Student: How can a binder cover exposed hydrocarbon while satisfying the charges around it? The target, a DUF6538 domain-containing protein from Vibrionaceae, presents a greasy helical face with an arginine at each end.

Target sequence: MYLQKAPNGVYQTRICVPKPLQSFGYPFDIKVSLRTKERSEAIARNFIVANYLRLAIGSIDPSHPPKFAHFKSVLDQKIDNIRHTFAAESISYGHPKFRPFESGVIS

Starting binder: SEEEKIKAEERFVRVLIEPLKENMAIILSEDADDNDKAVRLIKKHAKKMIKQIKNKKLKAKAKRKADKILKKAERILERRKRQ

Backbone model:
């Protein structure tokens, strides 16, 4: 898990994808823009996003992962929701109800 | 099921504590003017995440682990101000 400053000065969270998932067509890493150039805000957002990314990836069944395009679509929706709460005082992060989404199921 | 809820919360605690440690290390990697602000923001978010844990034993464990990490970082930052 890395906090990186992109060339345009905007920070991003980077997470390496576990090797078993890479065998199923997942990329080596996933990058999520934190949409800030301010270091302190970027670090706080990195903490929030890293928590969710690890929950999302950890919920995938490595024997039956969803297609990456589907995983990415769901991830992008969740990240957008998290971003809308960055300025809000009541940030509610994906408290695990059981799994962030079903892994290996594409129906 | 109750077992699946507990396992999900155990995973939530683990993935809360790991990024907390990592982001404190990022803060401490340089002596920046905004370090105090970064710690305050993370502390606020960590408290909200811990508050959502329903299992009392796991909540207390998460709080103890998070407080230890945050207090260590705060102590280091305070020591730097005295130099």
């Amino acid at each position: 898990m890395y906090l990186q400053k992109a060339p345009n000065g905007v920070y991003q969270t980077r997470i390496c994808v576990p090797k078993p998932l890479q065998s199923f067509g997942y990329p080596f890493d996933i990058k999520v823009s934190l949409r800030t150039k301010e270091r302190s805000e970027a670090i706080a957002r990195n903490f929030i996003v890293a928590n969710y990314l690890r929950l999302a990836i950890g919920s995938i069944d490595p024997s039956h992962p969803p297609k990456f395009a589907h995983f990415k679509s769901v991830l992008d929706q969740k990240i957008d929701n998290i971003r809308h709460t960055f300025a809000a005082e009541s940030i509610s992060y994906g408290h695990p109800k059981f799994r962030p989404f079903e892994s290996g199921v594409i129906s | 099921s109750e077992e699946e809820k507990i396992k999900a919360e155990e995973r939530f605690v683990r993935v809360l504590i790991e990024p907390l440690k990592e982001n404190m290390a990022i803060i401490l990697s340089e002596d920046a003017d905004d370090n105090d602000k970064a710690v305050r923001l993370i502390k606020k978010h960590a408290k909200k995440m811990i508050k959502q844990i329903k299992n009392k034993k796991l909540k207390a464990k998460a709080k103890r682990k998070a407080d230890k990490i945050l207090k260590k970082a705060e102590r280091i930052l305070e020591r730097r101000k005295r130099q």

Tutor: Two binder helices surround target F47, while acidic side chains meet target R39 and R54. All structures and binding changes here are computed predictions, not observations. Each mutant is compared with the incumbent, the best design so far.

Student: Is predicted binding up, down or flat with H45D/K48R?

Tutor: Flat, so the starting design stays. D45 still touches target F47 and I48, but the hydrogen bonds to target Y93 and E89 disappear as the binder shifts. Those bonds seem dispensable.

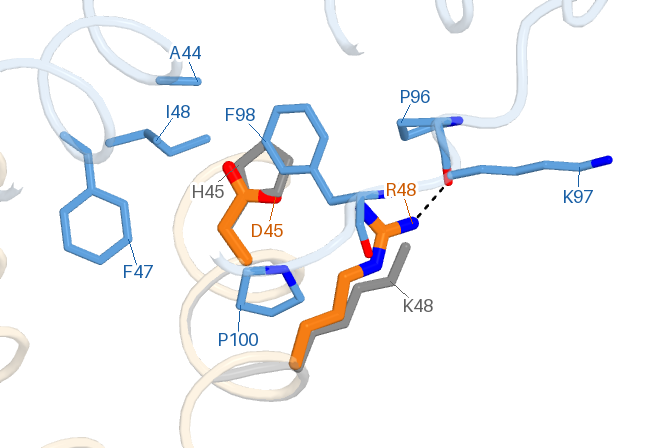
H45D/K48R near target F47, I48 and K97, with old side chains gray, new ones orange and target residues blue, as in every close-up. In every panel, a dashed line is a polar contact in that particular model; the text follows the consensus of the predictions, so the two can differ.

Student: Does L20V/A46R gain or lose predicted affinity?

Tutor: It loses heavily. Both positions still touch target F47, but binder E18 loses its salt bridge to target R54. Crowding a charge against the aromatic ring may be costly, as may shortening the leucine.

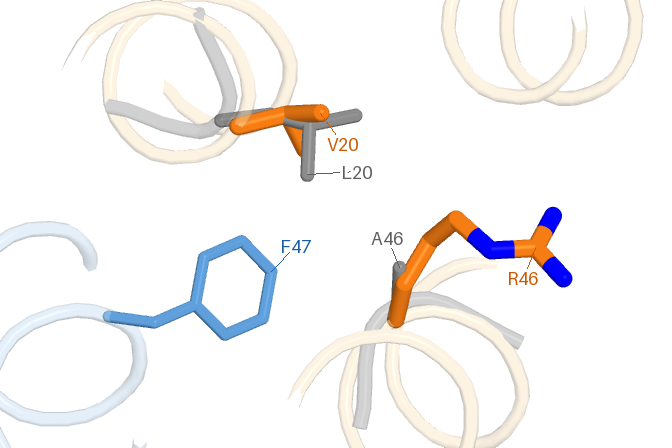
L20V/A46R beside target F47.

Student: Does E4F/A38N compromise modelled binding?

Tutor: Yes, severely. F4 reaches target residues S59 to P62, and N38 hydrogen-bonds to the target's S40 backbone. But the binder moves, breaking its salt bridges to target R54 and its hydrogen bond to target N46. The new contacts apparently cannot compensate.

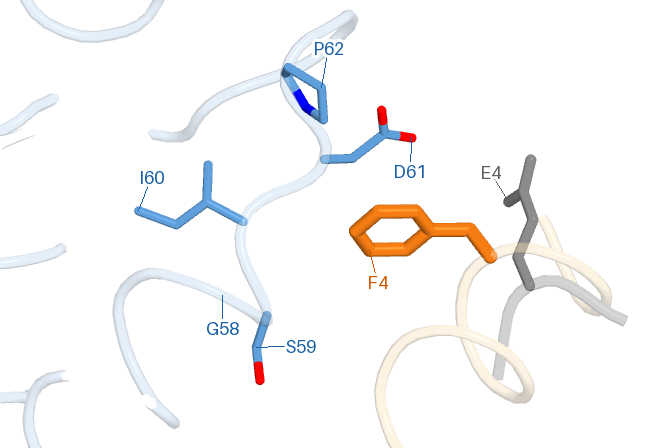
E4F near target S59, I60, D61 and P62.

Student: Which way does the prediction go for I27V/K37R?

Tutor: Up, making this the incumbent. V27 preserves the contacts with target R39 and I43. R37 trades a salt bridge with target E38 for one with E41 and hydrogen-bonds to target S40. Arginine's multiple donors plausibly help, though the substitutions are not separated.

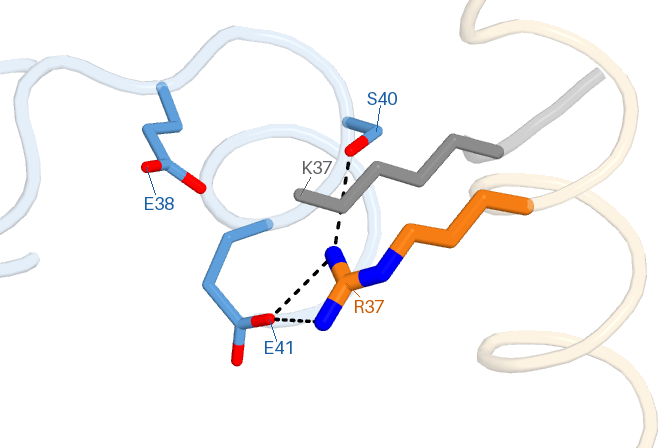
K37R with target E38, S40 and E41.

Student: Is E18D/K44Y expected to gain or lose affinity?

Tutor: Neither, so it is not kept. The shorter D18 hardly reaches target R54, forfeiting the salt bridge, while Y44 hydrogen-bonds to the target's Y93 backbone. These may cancel, or both may matter little.

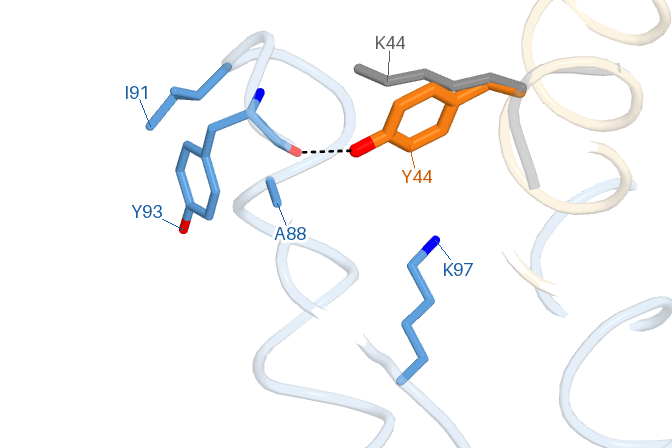
K44Y near target I91 and Y93.

Student: Does F12Y/R37L hurt predicted binding?

Tutor: Yes. Y12 still rests on target L55. L37 touches target S40 but can supply neither the hydrogen bond to it nor the salt bridge to target E41, a likely reason for the decline.

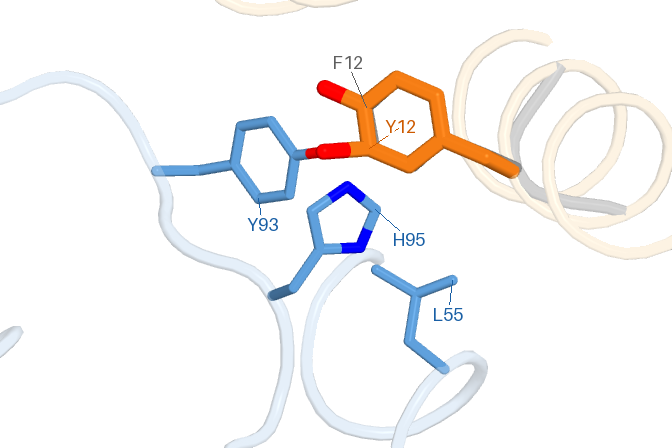
F12Y near target L55, Y93 and H95.

Student: Up, down or flat for F12W/N35L in the model?

Tutor: Far down. W12 keeps contact with target L55, but L35 cannot hydrogen-bond to target R39, and the backbone bonds from binder residues 26 and 27 to that arginine also vanish. This suggests an interdependent network, although tryptophan's bulk could contribute.

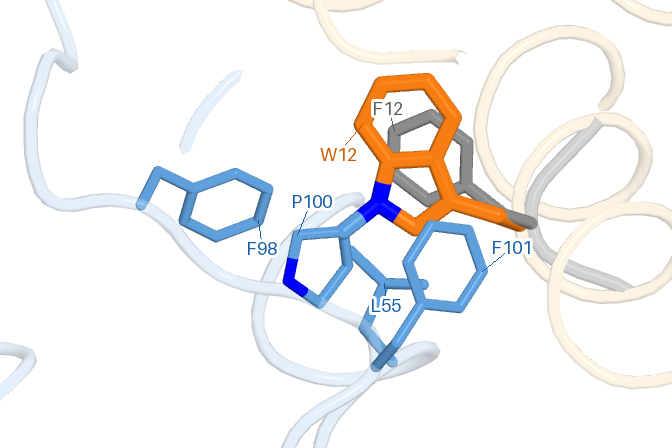
F12W near target L55, F98 and F101.

Student: Does computed affinity rise or fall with E22D/L41V/K48V?

Tutor: It falls sharply. D22 still pairs with target R54, V41 still touches target A44, and V48 only grazes target I91. The binder shifts, however, pulling its A46 off target F47 and switching its R37 from target E41 to E89. Shorter side chains may seat it less well.

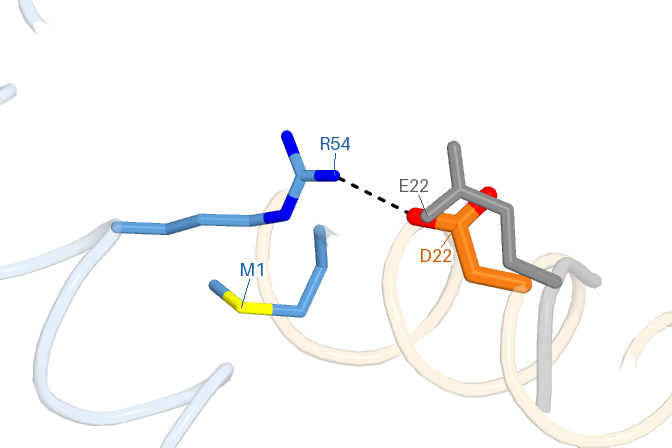
E22D with target M1 and R54.

Student: Does S29Y/M49F set predicted binding back?

Tutor: Yes. Position 29 makes no lasting target contact either way. Methionine at 49 touches target F47, I48 and N51, whereas phenylalanine keeps only N51. A flexible chain probably fits better here than a rigid ring.

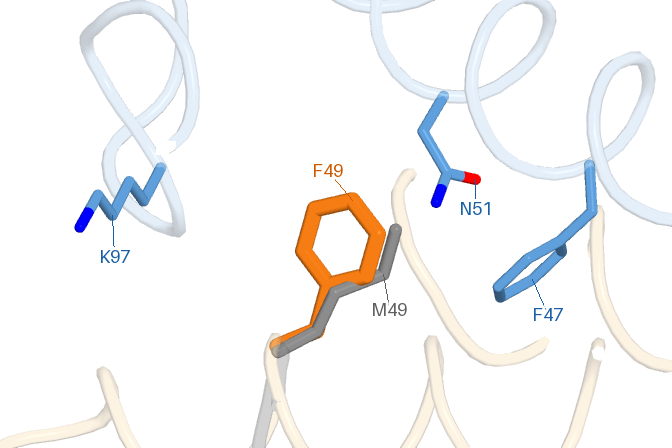
M49F near target F47 and N51.

Student: Where does L16M/P19L take predicted binding?

Tutor: Up, and both substitutions carry forward. M16 stays on target F47. L19 retains proline's contacts with target F47, A50, N51 and R54, and adds target M1. Broader packing may help, as may removing a proline from the helix.

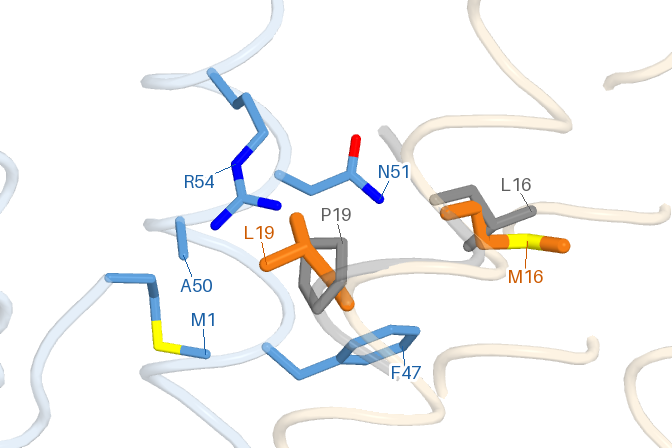
L16M/P19L with target M1, F47, A50, N51 and R54.

Student: Does L19F/E22L/L41K gain or lose modelled affinity?

Tutor: Neither, and the incumbent stands. F19 covers the same residues as leucine. L22 swaps the salt bridge with target R54 for packing against target M1, while K41 takes over target E41 from binder R37. The exchanges seem to balance.

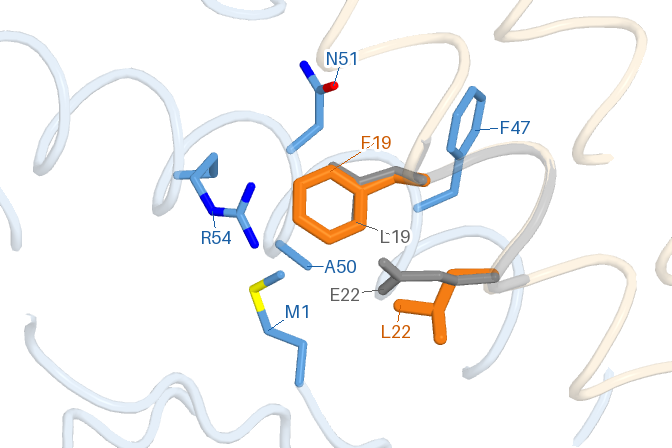
L19F/E22L near target M1, F47 and R54.

Student: Is L19F/M49Q predicted to compromise binding?

Tutor: Yes, badly. F19 touches target Y2 instead of M1, and binder E22 loses its bridge to target R54. Q49 hydrogen-bonds to target N51 but leaves I48. Since the previous mutant tolerates F19, suspicion falls on losing methionine, though the accompanying substitutions differ.

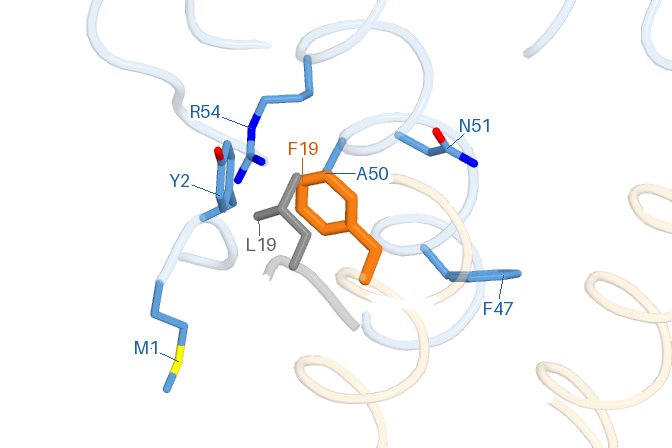
L19F among target Y2, F47, A50, N51 and R54.

Student: Is the prediction for R11F/A46L up, down or flat?

Tutor: Flat, so neither is kept. F11 adds packing against target L55 and G58, and L46 stays on target F47, although binder M16 loses that ring. Position 46 can apparently accommodate a larger nonpolar group, at least in this pairing.

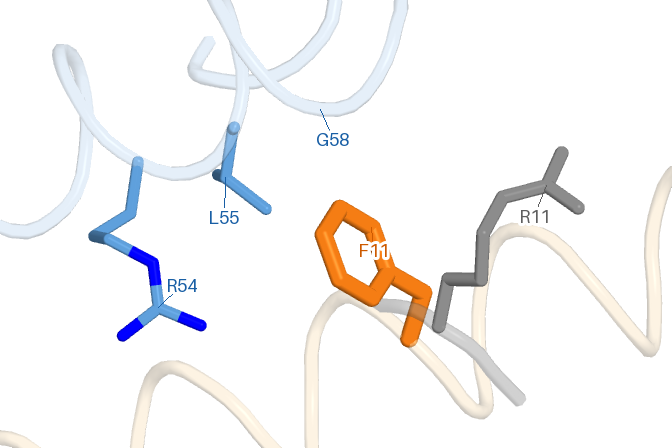
R11F near target R54, L55 and G58.

Student: Does E22P/V27A/D34R win or lose predicted affinity?

Tutor: It loses. P22 abandons target R54, and A27 scarcely reaches target I43. R34 gives up aspartate's salt bridge to target R39 and hydrogen bond to the target's S40 backbone. Charge reversal is a plausible cause, but so are lost packing and a helix-disrupting proline.

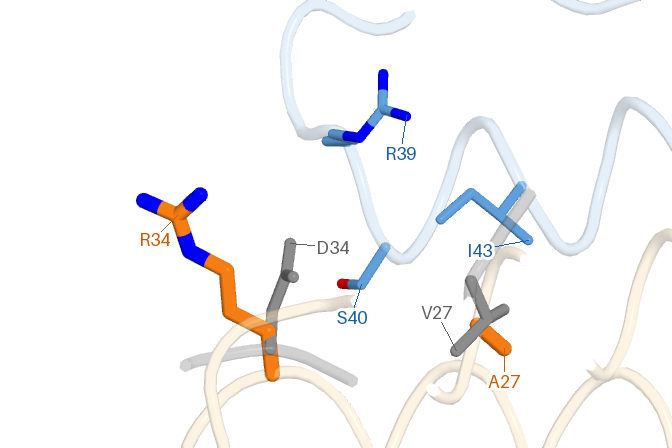
V27A/D34R near target R39, S40 and I43.

Student: Does M16W/E18Q weaken computed binding?

Tutor: Yes, greatly. Q18 loses the salt bridge to target R54. W16 touches target F47, but binder A46 and M49 no longer do. Because an earlier mutant loses that bridge harmlessly, disrupted packing around the ring seems the likelier cause.

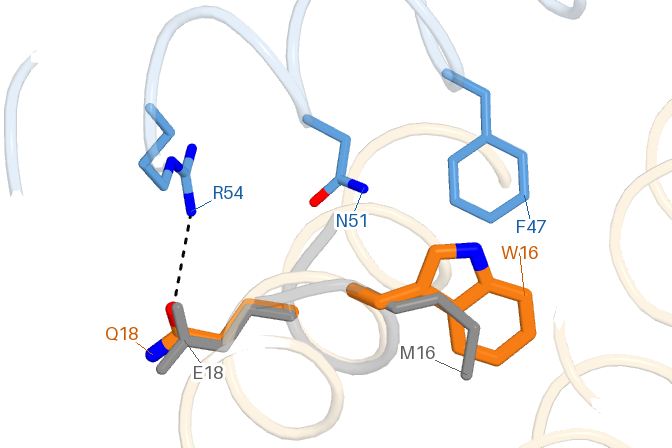
M16W/E18Q near target F47, N51 and R54.

Student: Up, down or flat for the predicted binding of D34L/A46G?

Tutor: Far down, with no reliable placement of the binder, so the new contacts are unknown. Leucine lacks the carboxylate that engages target R39 and S40. Glycine removes the methyl against target F47 and may loosen the helix.

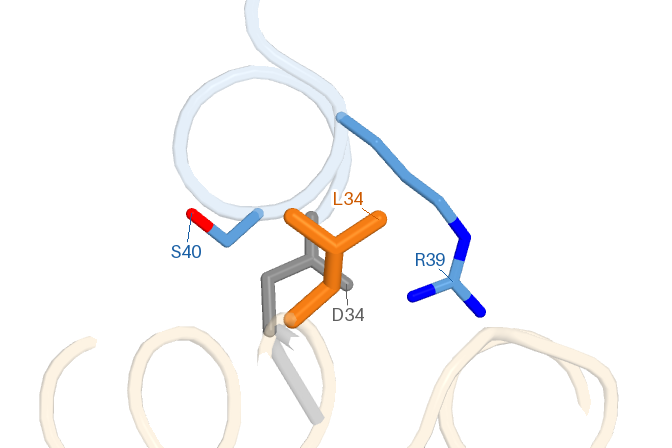
D34L overlaid on the incumbent's pose, beside target R39 and S40.

Student: Should we expect E18R/L19T/I42L to gain or lose affinity?

Tutor: It gains in the prediction and becomes the incumbent. T19 hydrogen-bonds to target R54 while still packing against F47, A50 and N51. R18 lies against target R54 despite their like charges, as arginines sometimes do. L42 keeps target I43 and F47 but leaves A44, and binder M16 gains a backbone bond to target N51. The new hydrogen bonds may outweigh the repulsion, but no substitution can be credited alone.

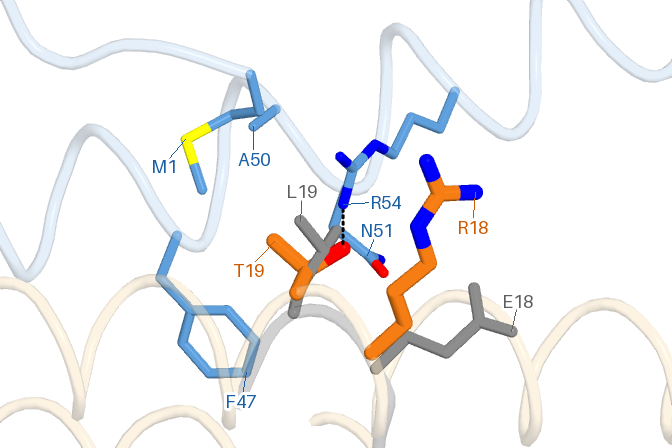
E18R/L19T with target F47, A50, N51 and R54.

Student: Which design is best overall?

Tutor: That one, predicted to bind far better than the start, with a confidently modelled interface. It carries L16M/E18R/P19T/I27V/K37R/I42L.

Final binder: SEEEKIKAEERFVRVMIRTLKENMAIVLSEDADDNDRAVRLLKKHAKKMIKQIKNKKLKAKAKRKADKILKKAERILERRKRQ

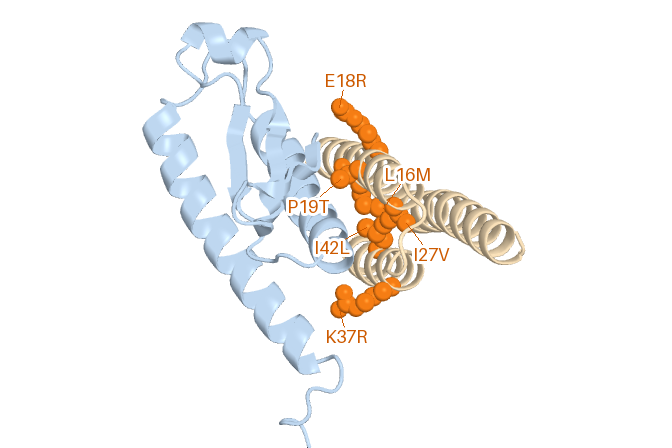
The final complex, with the target pale blue, the binder pale orange and side chains that differ from the start as orange spheres.

Student: So what does this target want from a binder?

Tutor: The predictions favor nonpolar side chains at binder positions 16, 20, 42, 46 and 49 around target F47, especially methionine at 49, with F12 against target L55. Around target R39 and S40, they favor keeping binder E30, D34 and N35, plus R37 reaching target E41. Target R54 is more permissive: the best design offers it T19, E22 and R18, and neither original salt bridge seems essential.

Substitutions come in groups, so blame is tentative. Still, the predictions discourage large rings at binder 16 or 49, glutamine at 49, arginine or glycine at 46, stripping the polar groups from 34, 35 or 37, and reaching for outlying contacts at the expense of the central fit.